Engineer: The surface this nanobody covers on Malacoplasma iowae nicotinamidase is a mix of helices and loops, with aromatic side chains among charged ones.

The target sequence is: MSENKVNKFYKENSALIVVDMQNDFYVGGSLEVNGIQNILKPLKILIEKAILENVKIIFTKDNHPSNHISFSKWPKHCIKSTFGSLIIDDLNQYKKDLIVHKGEEKDIENYSCFFNGNDFSELKYFLENNKINNLYFCGVAGEYCVKFSALDAKKFNFNVFLIKNAICCIDKTFDLNLIDKEIKVI

The starting nanobody is: QVQLQESGGGLVQPGGSLRLSCAASGFTVSDYDMSWVRQAPGEGREWVSSILKDRGLTFYAKSVKGRFTIARDNVKNTLYLLMDSLKSDDTAVYYCAKYDPSSRSYLVSWGQGTQVTVSS

A model of the two together, with the target as the first chain:
Amino acid sequence: MSENKVNKFYKENSALIVVDMQNDFYVGGSLEVNGIQNILKPLKILIEKAILENVKIIFTKDNHPSNHISFSKWPKHCIKSTFGSLIIDDLNQYKKDLIVHKGEEKDIENYSCFFNGNDFSELKYFLENNKINNLYFCGVAGEYCVKFSALDAKKFNFNVFLIKNAICCIDKTFDLNLIDKEIKVI
Amino acid sequence: QVQLQESGGGLVQPGGSLRLSCAASGFTVSDYDMSWVRQAPGEGREWVSSILKDRGLTFYAKSVKGRFTIARDNVKNTLYLLMDSLKSDDTAVYYCAKYDPSSRSYLVSWGQGTQVTVSS
Repeated sequence: MSENKVNKFYKENSALIVVDMQNDFYVGGSLEVNGIQNILKPLKILIEKAILENVKIIFTKDNHPSNHISFSKWPKHCIKSTFGSLIIDDLNQYKKDLIVHKGEEKDIENYSCFFNGNDFSELKYFLENNKINNLYFCGVAGEYCVKFSALDAKKFNFNVFLIKNAICCIDKTFDLNLIDKEIKVI
Repeated sequence: QVQLQESGGGLVQPGGSLRLSCAASGFTVSDYDMSWVRQAPGEGREWVSSILKDRGLTFYAKSVKGRFTIARDNVKNTLYLLMDSLKSDDTAVYYCAKYDPSSRSYLVSWGQGTQVTVSS
């Protein structure tokens, strides 16, 4: 029986990167991204397709000390070892091949998931070790962590895809297509 | 040269109002995310309010929401904090801050601060 001849969504050698889907960014959180509840269903569909297609699933997290420099600009959020820093419960059921922490050094803001403090995060090594060259981004916020992660991914010669219906922006007029001409918005 | 100069602080009674100003030079205030941060004696810095670049979306600390308003005037190149219903807990030195984001570093430029004292 060939009922499994569904067209593949992900290219060969791909990873899905779920950016910062944490309680403090979610509904009721200290730095809620307005409208974030609307990307949950598309995001679950992406994860489930990744599982079916044997694509690596990577989650990123802000994981700040209580005195982090970002708190001079943003409300306190995603403080390590707090409920606010946990990935939202609706996504706990899914396997995670890697969880990437960022923003752990007091005086350094890491919007990009490729860095934690002044050093590379585990992400780049993990991608290279698994021979991944196609990166699909979803999550929050489109004009911050998603954007800067995508730009670094392009700089490191990955093929980059932004999944529009599974990305939430703080500014609703932000156009993901304007980030970079070689980054694909699908 | 980036320069930020706060003014408009002073002594006020509880329930009073003040308008703080942050005169900027060397950059355009609408091109950068900016914030007000305060520091009470013997305490760390406490975030008060932010205004994002371009369209100017605003955010407020829970302690000041509904009482304070962040605003900018692009003609005068000045950031403001309009403070109403002041309480003794609002006593602090108030700083404005300018943010230069990047993927690996985060530059913050600060003013020298202006003192707000709410007498009770």

Analyst: Every structure and every change in binding here is a prediction, not a measurement. Numbering runs sequentially along each chain rather than by an antibody scheme.

Engineer: The binder's Y99, in CDR3, lies against target S72 and K73 and hydrogen-bonds to the side chain and backbone of S72. What does Y99F do?

Analyst: It is predicted to improve binding and becomes the incumbent, the design to beat. F99 loses the hydrogen bonds but keeps the packing, so the ring seems to matter more than the hydroxyl. Elsewhere, binder P101 reaches target F148, and the binder's R104 backbone bonds to target N110.

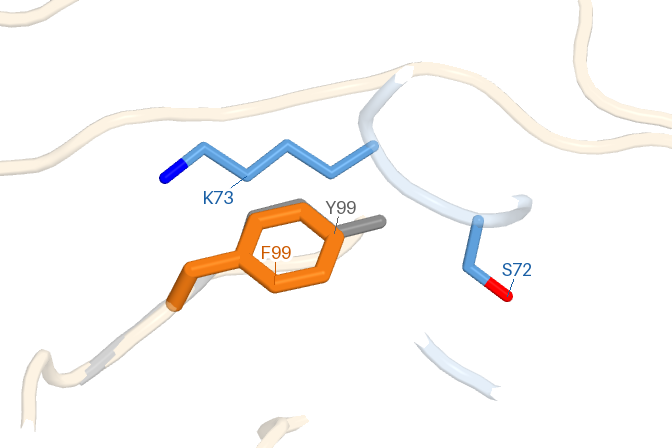
Y99F beside target S72 and K73, with the old side chain gray, the new one orange and target residues blue. Each close-up shows one of several predicted models, with close polar atoms joined by dashes; the text follows the consensus of the predictions, so the two can differ.

Engineer: Besides that backbone bond, R104 in CDR3 touches target F115 and hydrogen-bonds to the target's N118 backbone. How does R104Y fare?

Analyst: The predicted effect is neutral, and the incumbent stays. Y104 keeps the F115 contact without either hydrogen bond, while binder P101 gains target Y111. Those bonds may be dispensable, or the new packing may offset their loss.

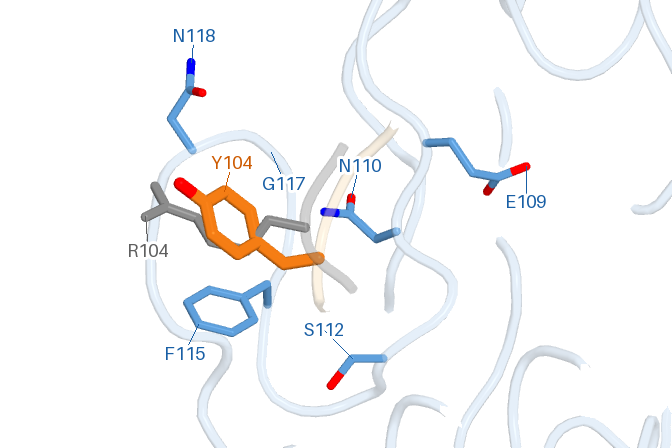
R104Y near target N110, F115 and N118.

Engineer: And P101K, replacing the CDR3 proline that rests on target F148?

Analyst: That variant underperforms in silico. Lysine only grazes F148, binder D33 and R104 lose hydrogen bonds, and R104 ends up near the target's similarly charged K155. Proline probably supplies both a nonpolar surface and a useful constraint on the loop.

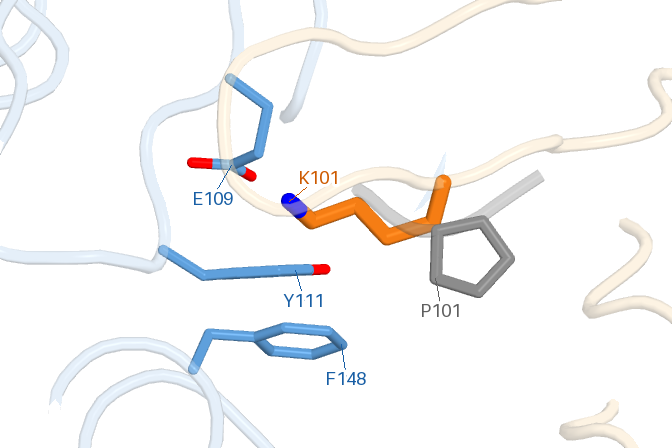
P101K with target E109, Y111 and F148.

Engineer: In CDR1, S35 hydrogen-bonds to the backbone of target S72. What happens with S35T?

Analyst: The predicted effect is strongly negative, and the nanobody can no longer be placed reliably on the target. Threonine retains a hydroxyl, so the likely problem is a lack of room for its extra methyl group.

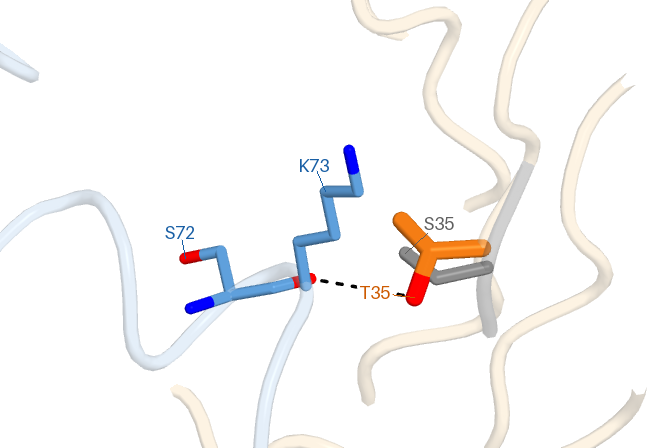
S35T beside target S72 and K73.

Engineer: L52 in CDR2 leans on target W74. What about L52F?

Analyst: It is inferior by the score. The ring touches target K73 as well as W74, but binder D33 and S103 lose their hydrogen bonds to target Y144 and D152, and binder P101 leaves F148. The added bulk may shift the surrounding interface.

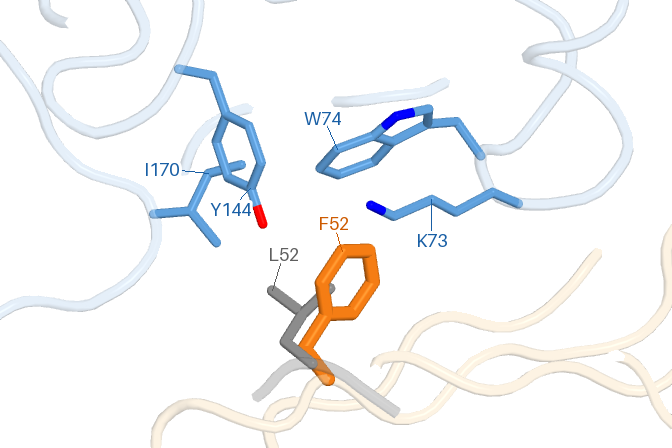
L52F among target K73, W74, Y144 and I170.

Engineer: Returning to binder S35 and its bond to the target's S72 backbone, how does S35H compare?

Analyst: It is predicted to impair binding severely, with no dependable model of the complex. Together with the threonine result, this suggests a tight space that suits serine's small size.

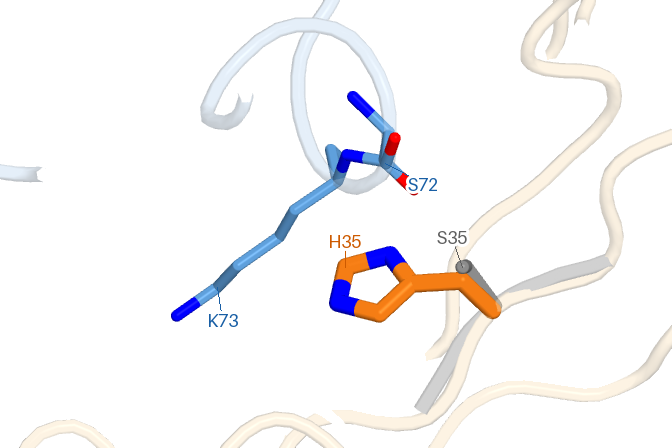
S35H laid onto the incumbent's pose, beside target S72 and K73.

Engineer: R55 in CDR2 lies along target D171 and T173, with a salt bridge to the first and a hydrogen bond to the second. What does R55G give?

Analyst: It underperforms by a wide margin in silico, and its placement is uncertain. Glycine removes the side chain that makes those contacts and may also loosen the loop.

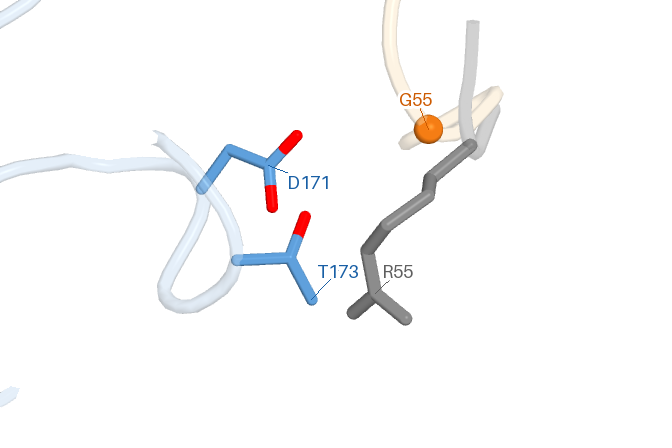
R55G with target D171 and T173.

Engineer: Nearby in CDR2, L57 contacts target I170 and D171. What is the effect of L57I?

Analyst: The predicted effect is positive, so the incumbent now carries L57I/Y99F. Isoleucine touches the same residues, while binder P101 gains target Y111 and binder R104 loses its bond to N110. The contacts do not clearly explain the gain, though branching nearer the backbone may fit better.

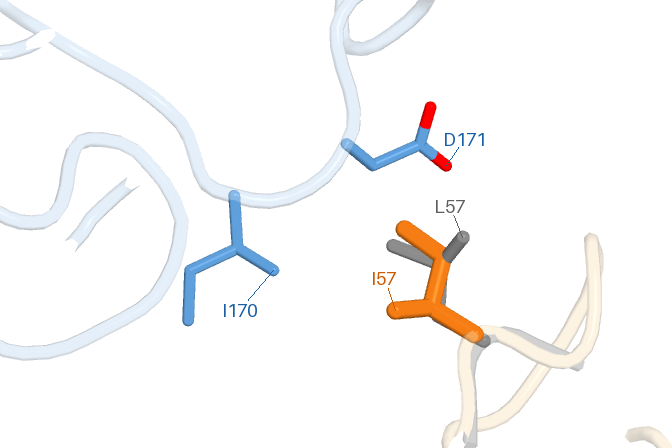
L57I against target I170 and D171.

Engineer: S50, also in CDR2, hydrogen-bonds to the backbone of target K73. How does S50D do?

Analyst: It is far inferior by the score, and no trustworthy arrangement emerges. If serine donates its bond to a backbone carbonyl, a charged aspartate could not take over, and it would also be costly to bury.

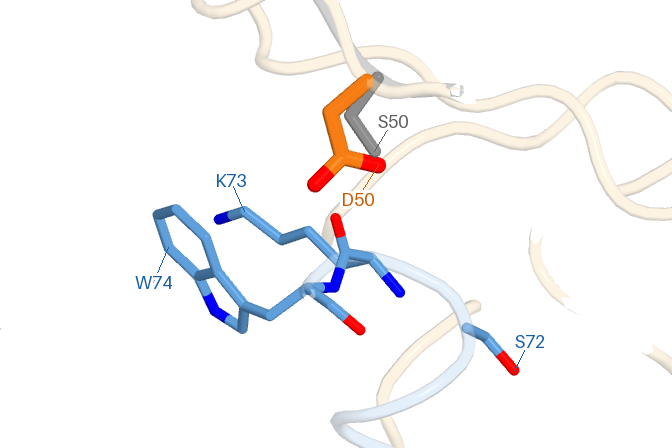
S50D laid onto the incumbent's pose, near target S72, K73 and W74.

Engineer: D33 in CDR1 sits against target K73, forms a salt bridge with it and hydrogen-bonds to target Y144. What follows from D33G?

Analyst: The substitution is predicted to impair binding greatly, leaving the complex too uncertain to read contacts from. A plausible cause is that K73 loses its charge partner in the middle of the interface.

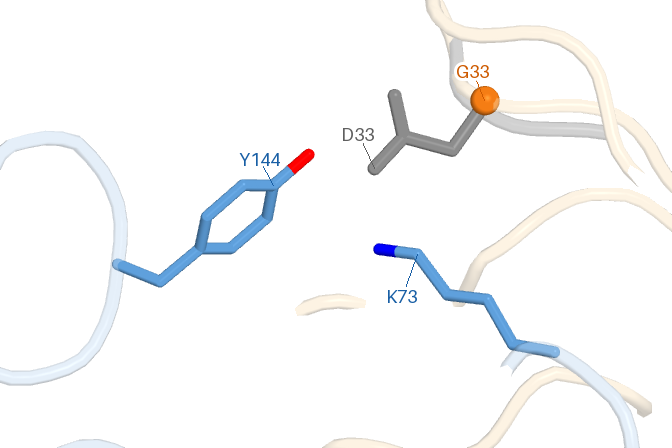
D33G laid onto the incumbent's pose, with target K73 and Y144.

Engineer: Binder I57 now covers target I170 and D171. What about I57A?

Analyst: It underperforms the incumbent in silico. Alanine only brushes I170. Binder R55 trades its D171 salt bridge for a hydrogen bond to T173, and binder L52 gains target Y144. A methyl group is probably too short to cover this patch.

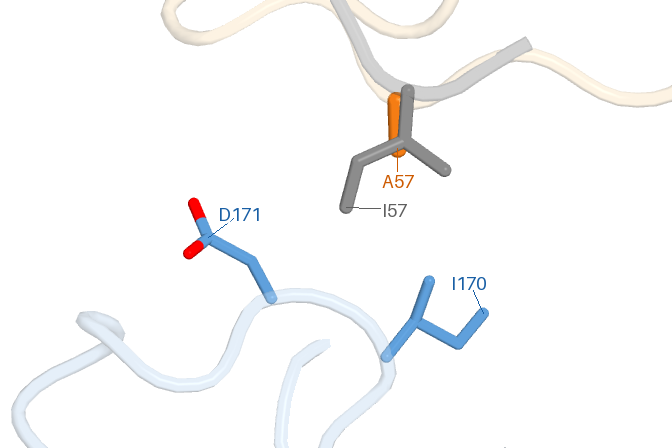
I57A beside target I170 and D171.

Engineer: Y106 in CDR3 rests against target E109. How does Y106R turn out?

Analyst: The predicted effect is negative. Despite its opposite charge, arginine hardly engages E109, and binder P101 loses target Y111 and F148. The tyrosine ring may help hold CDR3 in position.

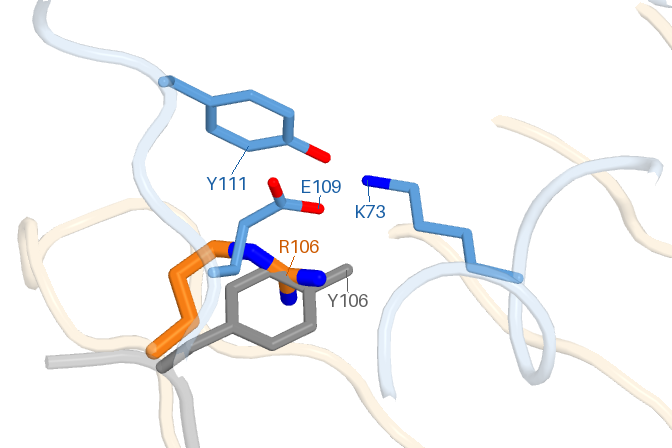
Y106R near target K73, E109 and Y111.

Engineer: D54 in CDR2 has no consistent contact with the target. What does D54Y do?

Analyst: It outperforms in silico, making D54Y/L57I/Y99F the incumbent. Tyrosine settles against target E143, Y144, D171 and F174 and hydrogen-bonds to K147. Binder D33 and L52 add packing against Y144, and L52 against target I170 too. The substitution probably fills unused space while removing a negative charge near two target carboxylates.

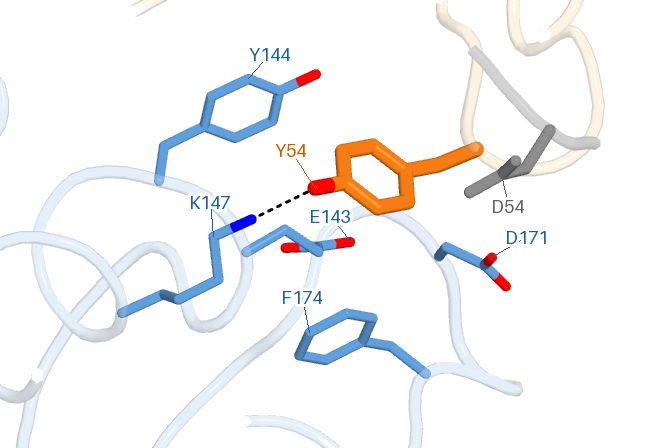
D54Y, with the old binder laid onto the new pose, among target E143, Y144, K147, D171 and F174.

Engineer: With that tyrosine lying on acidic and aromatic target residues and bonded to K147, how does Y54R compare?

Analyst: It is inferior by the score. Arginine forms a salt bridge with target D171 but gives up the broad packing and the K147 bond, and binder L52 loses I170. The patch appears to reward a ring's coverage more than a charge pair.

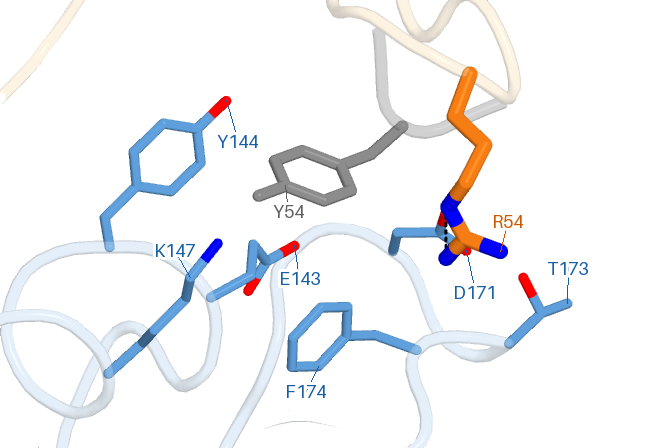
Y54R among target E143, Y144, K147, D171 and F174.

Engineer: Back in CDR3, F99 lies against target S72 and K73. What happens with F99D?

Analyst: It is predicted to impair binding. Aspartate keeps touching K73 and adds a salt bridge, but leaves S72. Although other CDR3 residues gain contacts, binder S35 and Y54 lose their hydrogen bonds and Y106 loses target I69. Again, the ring seems to be the useful part here.

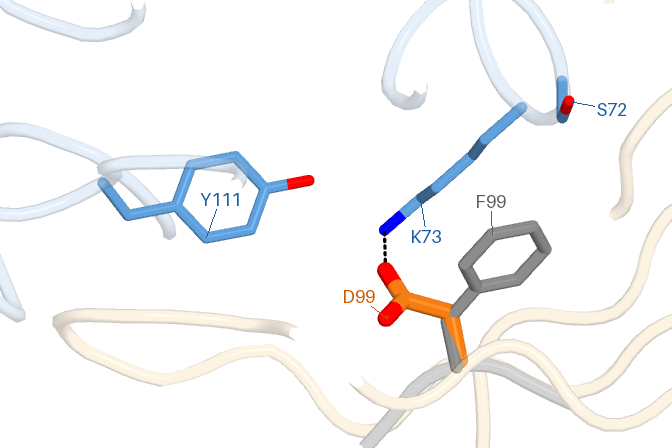
F99D with target S72, K73 and Y111.

Engineer: Which design ranks highest overall?

Analyst: D54Y/L57I/Y99F, which is far superior to the start by the score and has a confidently predicted interface.

Its sequence is: QVQLQESGGGLVQPGGSLRLSCAASGFTVSDYDMSWVRQAPGEGREWVSSILKYRGITFYAKSVKGRFTIARDNVKNTLYLLMDSLKSDDTAVYYCAKFDPSSRSYLVSWGQGTQVTVSS

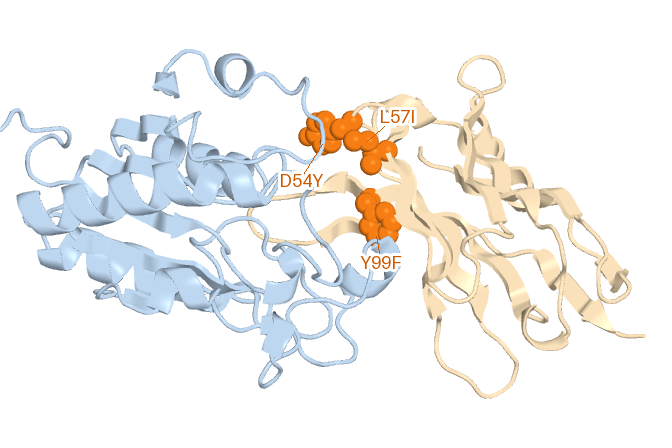
The whole final complex, with the target pale blue, the binder pale orange and the side chains of D54Y/L57I/Y99F as orange spheres.

Engineer: What does this target want from a binder?

Analyst: The predictions favor a close fit around target S72 through P75. On the binder, that means aspartate at 33 to pair with K73, small serines at 35 and 50 to bond to the target backbone, and phenylalanine at 99. Framework V37, W47 and W110 also contact this stretch, though no variant tests them.

Around target Y144 and I170 through F174, the predictions favor a CDR2 with leucine at 52, tyrosine at 54, arginine at 55 and isoleucine at 57. R55 keeps its packing in the final design without the salt bridge, so its value may go beyond charge. In CDR3 they favor proline at 101 and tyrosine at 106, while 104 accepts arginine or tyrosine.

The largest predicted losses come from replacing either serine with something bigger or stripping D33 or R55 down to glycine. Extra bulk at 52 and a short side chain at 57 are also disfavored. So is trading a well-packed ring for a charged side chain, even where a salt bridge forms.